# Interface mutations in a minibinder against a putative bacterial DNA-binding protein

The starting design is a 76-residue minibinder that rests two helices against a largely helical face of a putative bacterial DNA-binding protein.

Target sequence: MLQFRNVEAEPTDQVTTWPFEALVTAIDRGLVPDWQPIFAEIRRAPWGQVARSIERYLEVSDRDGSTVLFQLAIDRAREVAEAAEKGEVAERVRDAIARSGLTSAQFANEVGTSASRLSTYATGSVTPSASMLIRIERAGEEEEPCAAE

Starting design: SRQAVRRHEDAEYLVGLMRRQVRDALEKNEFNAGLSFSREGLASLLDAIDATPEADVTEAKAREYVDLLKKYVKPN

The two are predicted to dock like this:
Amino acid sequence: MLQFRNVEAEPTDQVTTWPFEALVTAIDRGLVPDWQPIFAEIRRAPWGQVARSIERYLEVSDRDGSTVLFQLAIDRAREVAEAAEKGEVAERVRDAIARSGLTSAQFANEVGTSASRLSTYATGSVTPSASMLIRIERAGEEEEPCAAE
Amino acid sequence: SRQAVRRHEDAEYLVGLMRRQVRDALEKNEFNAGLSFSREGLASLLDAIDATPEADVTEAKAREYVDLLKKYVKPN
């Protein structure tokens, strides 16, 4: 990873390069400024190695309000990421319907679902399966309307 | 200065995280699995956070609120 910055290596304090014990030391003995690289990495990669290492540490540590902040940061970052992912899927559904030129009812019939179910995908209240999303996107690439019979 | 701005922004992030989680915990009457909390303590902490103007959020204030969170949230 760092080699792709070629001219100069990443700063040596990049949290992803910290040994586990350094991470633990910062959590247990650090102050707010010492925590910020950790919080930033949690936000960047909520399921990444740093977040998972912190969860493992918290399983064996004496939990209190202070250590709970790191779990809160992880939970919030994952919630934000999941909401963004759901929003992106919904946008792709809406874009596919718009590109098709079909009504929502016609589009739903084309991909093998109901208009009401398709609406939940378009709003993001329900996320379609991966295979359904594929069908939706493929139907959005076709310009021939579904035969209304 | 950039350092002062960054320290302020970092303190605001942490205080905002605490505000969000305390508010959610009071609403749901649940903090995290394996933890319990003082409802009166968290309500008092939320009031203190909400009474702090954004411009007045400092590292010292963030530390004060972390200490209160540690006081009011304990293992089961």
């Amino acid at each position: 990873m760092l080699q792709f910055r070629n001219v100069e290596a990443e700063p040596t304090d990049q949290v992803t390069t910290w040994p586990f014990e350094a991470l633990v030391t910062a959590i247990d003995r650090g102050l707010v400024p010492d925590w910020q690289p950790i919080f930033a990495e949690i936000r960047r990669a909520p399921w990444g190695q740093v977040a998972r290492s912190i969860e493992r540490y918290l399983e064996v540590s004496d939990r209190d309000g202070s250590t709970v902040l790191f779990q809160l940061a992880i939970d919030r970052a994952r919630e934000v990421a999941e909401a963004a992912e759901k929003g992106e899927v919904a946008e792709r559904v809406r874009d596919a319907i718009a590109r098709s030129g079909l009504t929502s009812a016609q589009f739903a019939n084309e991909v093998g679902t109901s208009a009401s179910r398709l609406s939940t995908y378009a709003t993001g209240s329900v996320t379609p399966s991966a295979s359904m999303l594929i069908r939706i996107e493929r139907a959005g690439e076709e310009e021939e309307p579904c035969a209304a019979e | 200065s950039r350092q002062a701005v960054r320290r302020h922004e970092d303190a605001e992030y942490l205080v905002g995280l605490m505000r969000r989680q305390v508010r959610d915990a009071l609403e749901k009457n649940e903090f995290n699995a394996g933890l319990s909390f003082s409802r009166e303590g968290l309500a008092s902490l939320l009031d203190a956070i909400d009474a702090t103007p954004e411009a007045d959020v400092t590292e010292a204030k963030a530390r004060e609120y972390v200490d209160l969170l540690k006081k009011y949230v304990k293992p089961n």

Binder helix 1 lies across target Val32, Phe39, Leu69 and Leu72, while helix 3 meets target Trp35, Gly65 and Ser66. A binder loop and two strands cover the stretch from target Arg63 to Val68. All structures and binding effects here come from computation rather than experiment. Each mutant is made from, and compared with, the best design so far, and mutations always refer to the binder.

## p.Lys70Met

Lys70, in binder helix 3, rests against target Ser66. By the model, the methionine mutant is far less likely to bind. It has no reliable placement, but losing a positive charge near target Asp64 may be responsible.

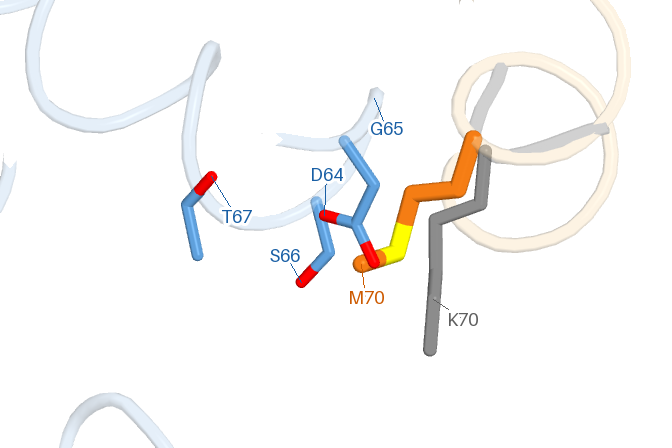
p.Lys70Met overlaid on the earlier pose, with the old side chain gray, the new one orange, and target Asp64, Gly65, Ser66 and Thr67 blue. Each close-up shows one of several predicted models, with close polar atoms joined by dashes; a bond that most other predictions lack is treated as absent in the text.

## p.Leu17Phe + p.Leu69Phe

Binder Leu17 (helix 1) touches target Leu72, Ala73 and Arg76, and binder Leu69 (helix 3) touches target Gly65 and Leu69. Changing both to phenylalanine is expected to reduce affinity. The bound arrangement becomes uncertain; either ring could be too bulky.

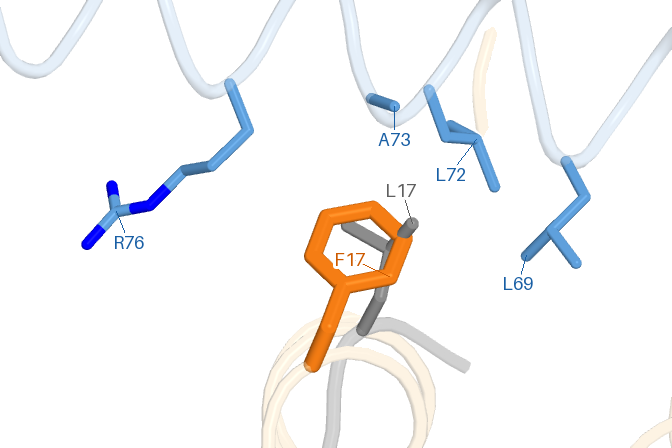
p.Leu17Phe beside target Leu69, Leu72, Ala73 and Arg76.

## p.Glu59Leu

Glu59, in binder helix 3, only grazes target Pro33. Leucine is expected to enhance affinity and is carried forward. It lies against target Gln36, probably covering this edge without the cost of partly burying a charge.

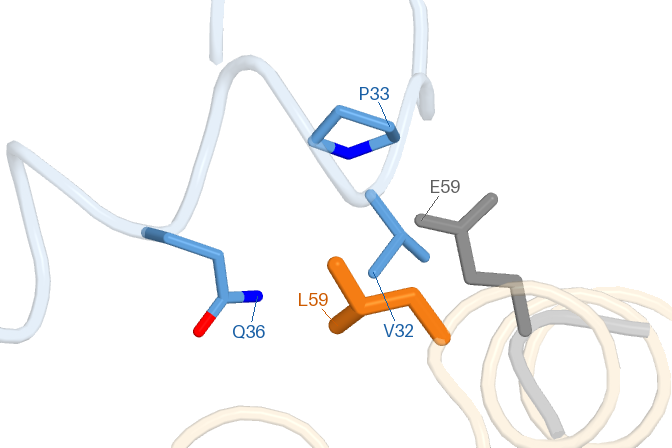
p.Glu59Leu with target Val32, Pro33 and Gln36.

## p.Leu14Tyr

Leu14, in binder helix 1, sits against target Val32 and Phe39. Tyrosine is expected to hurt greatly. No dependable complex emerges, perhaps because this nonpolar patch cannot accommodate a large ring bearing a hydroxyl.

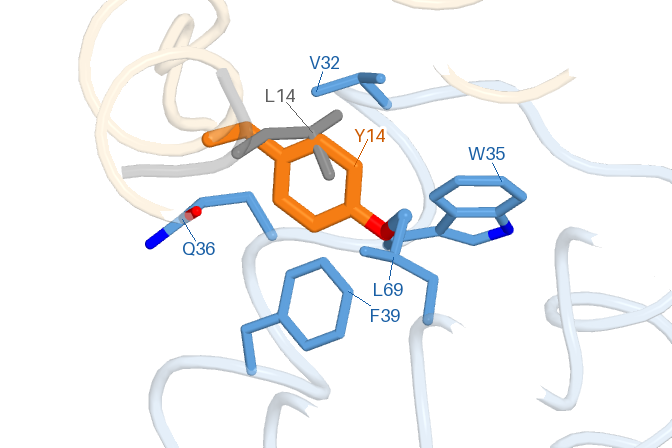
p.Leu14Tyr among target Val32, Trp35, Gln36, Phe39 and Leu69.

## p.Leu17Thr

Binder Leu17 now contacts target Leu72 and Ala73. With threonine there, the design is much less likely to bind, by the model. Its contacts cannot be assigned, but a short polar side chain would plausibly leave this hydrophobic surface uncovered.

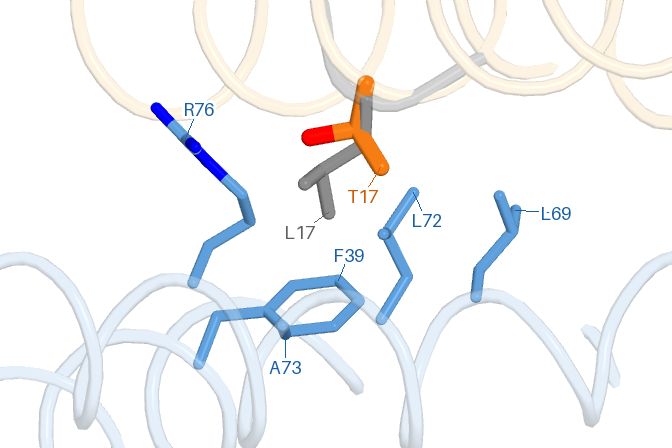
p.Leu17Thr overlaid on the earlier pose, near target Phe39, Leu72 and Ala73.

## p.Met18Arg + p.Asn32His

Met18 in binder helix 1 meets target Leu69, and Asn32 in the binder loop meets target Val68. The paired mutations are expected to reduce affinity sharply. The model finds no convincing fit. A charge against leucine is a plausible cause, though the histidine may also contribute.

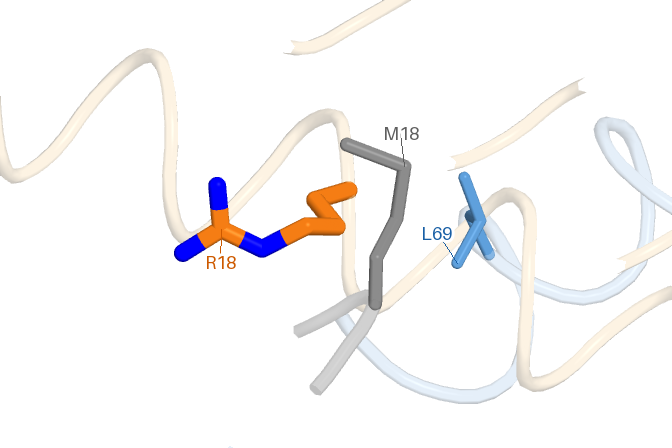
p.Met18Arg overlaid on the earlier pose, beside target Leu69.

## p.Leu14Phe + p.Asn32Gln

Binder Leu14, against target Val32 and Phe39, becomes aromatic, while binder Asn32, against target Val68, lengthens. The combination is expected to hurt severely, and its position on the target is unresolved. Together with the tyrosine result, this suggests that rings crowd position 14, although the glutamine's share is unknown.

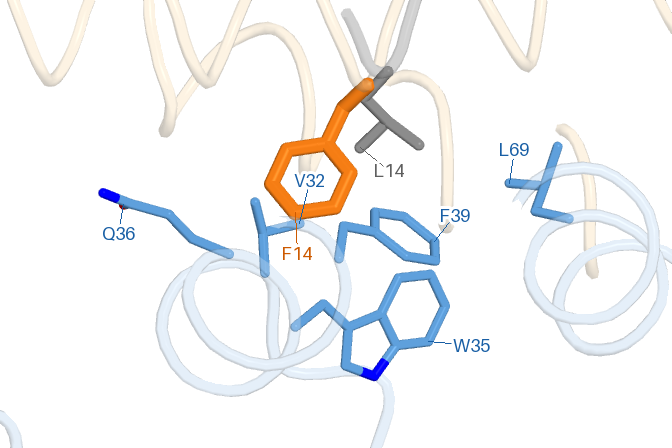
p.Leu14Phe among target Val32, Trp35, Gln36, Phe39 and Leu69.

## p.Val73Arg

Val73, in binder strand 2, lies on target Gly65. Arginine makes the design far less likely to bind, by the model. No trustworthy structure results; a long charged side chain may prevent close approach to the target loop.

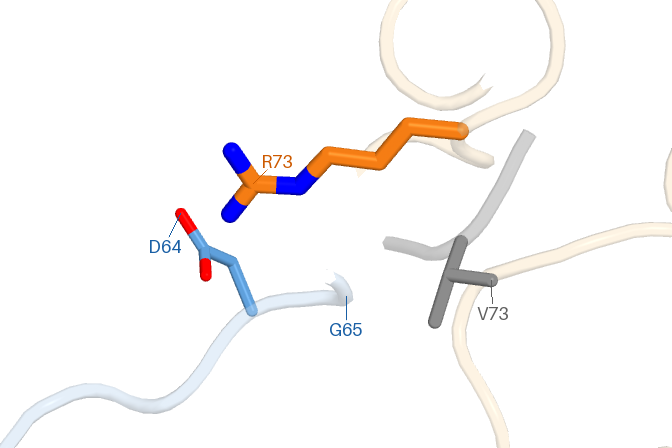
p.Val73Arg overlaid on the earlier pose, near target Asp64 and Gly65.

## p.Arg63Gln

Binder Arg63, in helix 3, leans on target Val32. Glutamine is expected to help and is retained. It touches target Leu31 and Val32 and hydrogen-bonds to the latter's backbone, suggesting that a shorter, neutral amide suits this site. Elsewhere, binder Asn32 gains a hydrogen bond to target Arg63.

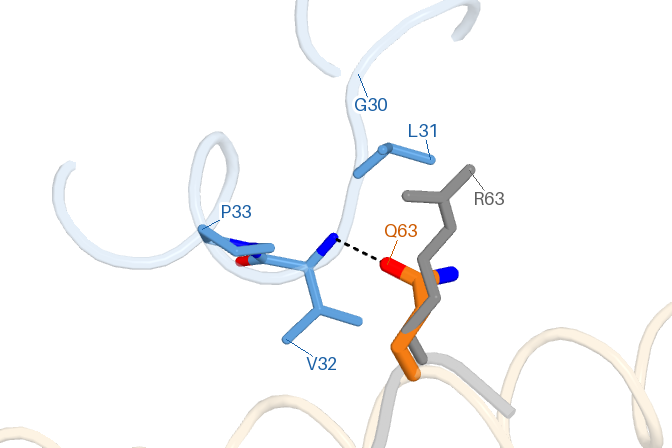
p.Arg63Gln with target Gly30, Leu31, Val32 and Pro33.

## p.Arg20Asp + p.Phe31Tyr

Arg20, in binder helix 1, forms a salt bridge with target Glu79 but also lies against the like-charged target Arg76. Phe31, in the binder loop, touches target Val68. Together the mutations are expected to enhance affinity, and both are carried forward.

Binder Asp20 forms a salt bridge with target Arg76, while binder Tyr31 keeps the Val68 contact and hydrogen-bonds to the backbone of target Gly65. The gain may come from turning repulsion into attraction, from anchoring the added hydroxyl, or from both.

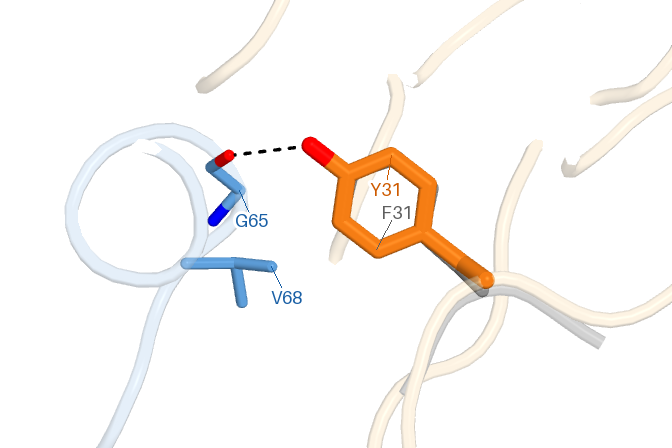
p.Phe31Tyr beside target Gly65 and Val68.

## p.Val66His

Val66, in binder helix 3, nestles against target Val32 and Trp35. Histidine is expected to reduce affinity greatly. It keeps both contacts and hydrogen-bonds to target Ser66, but binder helix 1 loses contacts with target Trp35, Phe39 and Leu69. The larger polar ring seems to loosen the neighbouring packing.

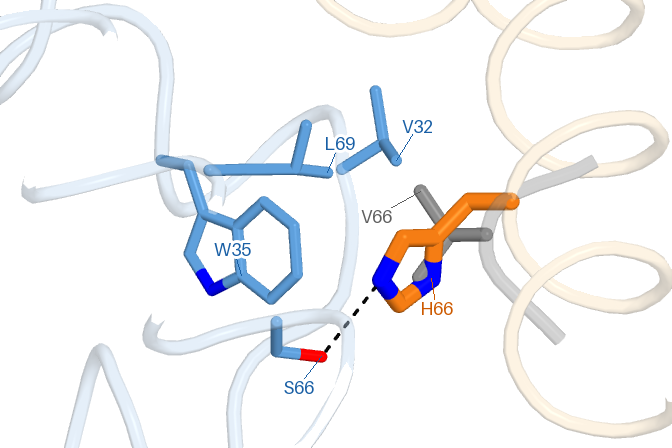
p.Val66His among target Val32, Trp35, Ser66 and Leu69.

## p.Tyr13Asp

Tyr13, in binder helix 1, lies against target Phe39 and Arg43. The aspartate mutant is less likely to bind, by the model. It forms a salt bridge with target Arg43, but binder positions 13 and 17 both lose target Phe39. The ion pair apparently cannot replace the aromatic packing.

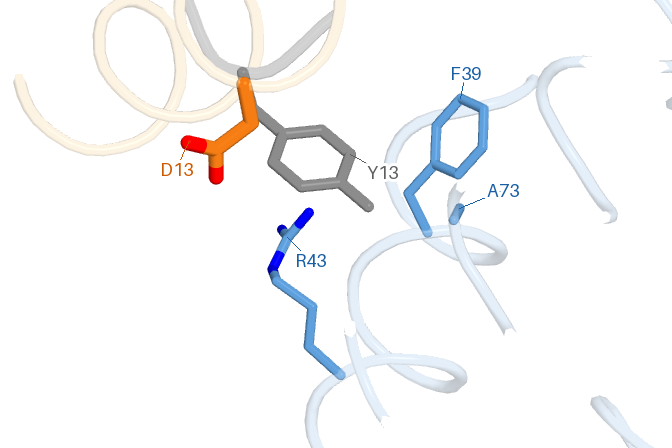
p.Tyr13Asp with target Phe39, Arg43 and Ala73.

## p.Leu17Tyr

In the best design so far, binder Leu17 touches target Phe39, Leu72 and Ala73. Tyrosine is expected to hurt. It trades target Leu72 for Arg76, and binder Tyr13 loses target Phe39. Given the earlier mutants here, leucine appears to offer enough hydrophobic bulk without displacing its neighbours.

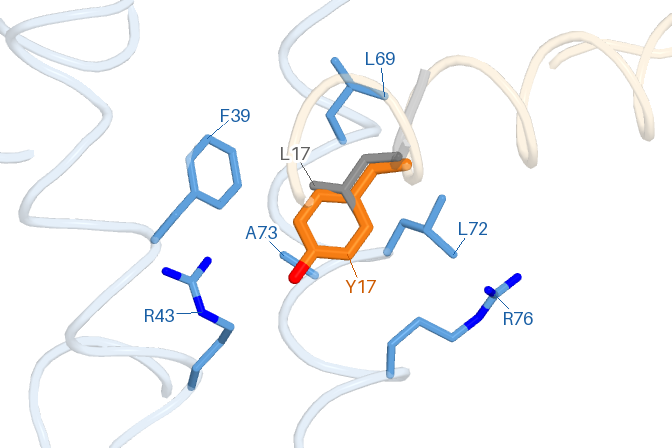
p.Leu17Tyr among target Phe39, Leu72, Ala73 and Arg76.

## p.Leu69His

Binder Leu69 covers target Gly65 and Leu69. Histidine is expected to reduce affinity. It retains both contacts and hydrogen-bonds to the backbone of target Gly65, yet binder Leu14 loses target Trp35 and binder Leu17 loses target Phe39 and Leu72. That lost packing probably outweighs the polar gain.

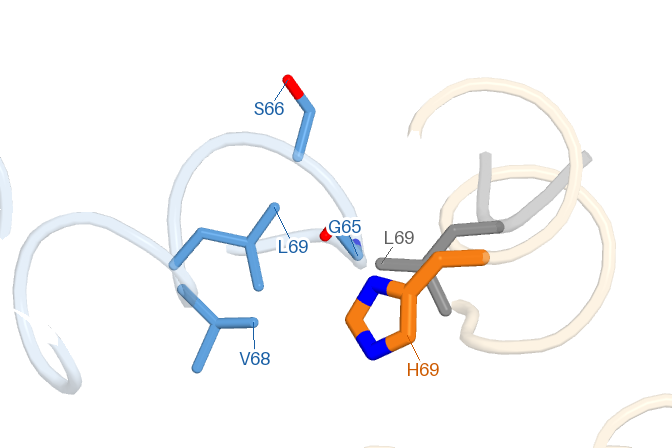
p.Leu69His with target Gly65, Ser66, Val68 and Leu69.

## p.Asp10Leu + p.Val73Ala

Asp10, in binder helix 1, meets target Gln36, and binder Val73 meets target Gly65. By the model, the double mutant is less likely to bind. Binder Leu10 adds contact with target Val32, and binder Ala73 makes a backbone hydrogen bond with target Gly65. Helix 1 loses contacts with target Trp35, Phe39 and Leu69, which may explain the result, but neither mutation can be singled out.

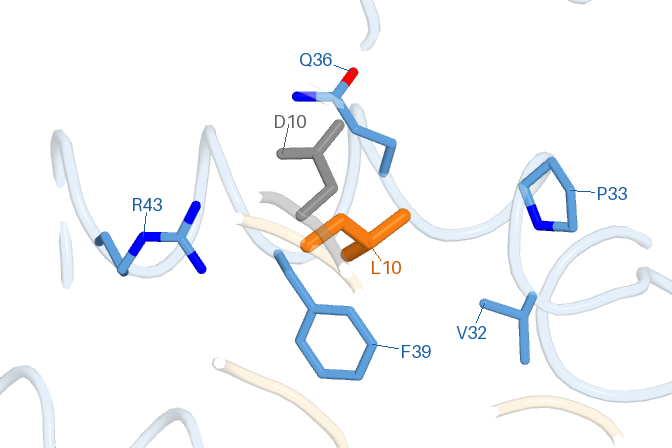
p.Asp10Leu near target Val32, Pro33, Gln36, Phe39 and Arg43.

## p.Asn32Trp + p.Gln63Trp

Binder Asn32 hydrogen-bonds to target Arg63, and binder Gln63 to the backbone of target Gly30 and Val32. Two tryptophans in their place are expected to hurt greatly. The rings touch target Val68, Leu31 and Val32, but those hydrogen bonds disappear, as does the one from binder Tyr31. Added bulk seems a poor substitute for these polar anchors.

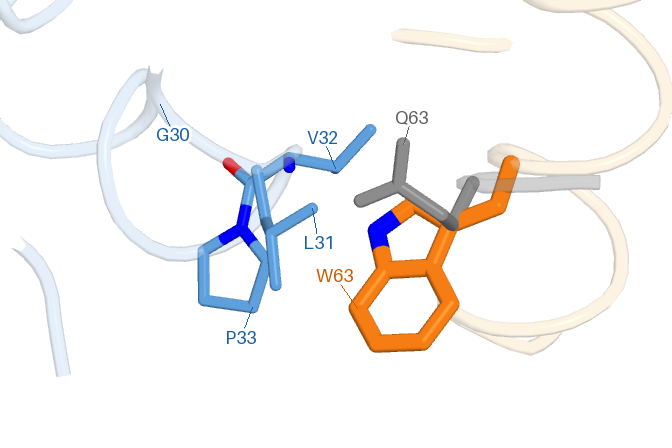
p.Gln63Trp beside target Gly30, Leu31, Val32 and Pro33.

## p.Leu59Met

Binder Leu59 now rests on target Val32 and Gln36. Methionine is expected to leave affinity about unchanged, so leucine stays. The new side chain keeps both contacts and adds target Pro33, suggesting that this edge accepts either hydrophobic residue.

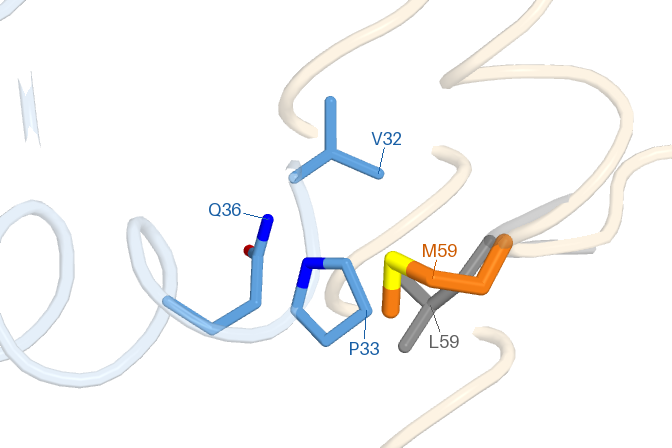
p.Leu59Met with target Val32, Pro33 and Gln36.

## p.Arg20Asp + p.Phe31Tyr + p.Glu59Leu + p.Arg63Gln

The best design overall carries these four mutations and is, by the model, far more likely to bind than the starting design. Its interface is predicted with confidence.

Final sequence: SRQAVRRHEDAEYLVGLMRDQVRDALEKNEYNAGLSFSREGLASLLDAIDATPEADVTLAKAQEYVDLLKKYVKPN

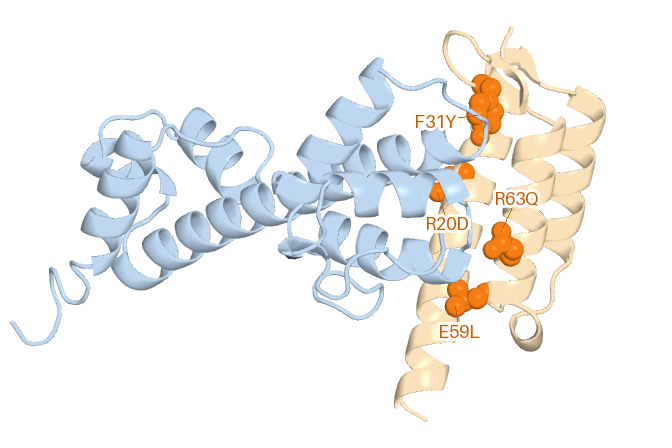
The whole final complex, with the target pale blue, the binder pale orange, and side chains that differ from the start as orange spheres.

## What this target wants from a binder

The predictions favor a closely fitted nonpolar core over target Val32, Trp35, Phe39, Leu69 and Leu72. The binder supplies it with leucines at 14, 17 and 69, a compact valine at 66, an aromatic ring at 13 and probably methionine at 18. Leucine or methionine at 59 covers the edge.

Around that core, they favor binder Gln63 against the target backbone, with binder Lys70 and Val73 beside target Asp64 and Gly65. Binder Asp20, facing target Arg76, and binder Tyr31, reaching target Gly65, are supported as a pair. Binder Asn32 appears worth keeping, though it is never changed alone.

The predictions argue against rings or polar groups at the core's aliphatic positions, arginine at 73 and methionine at 70. A new hydrogen bond or salt bridge is not expected to help when it comes at the expense of core packing.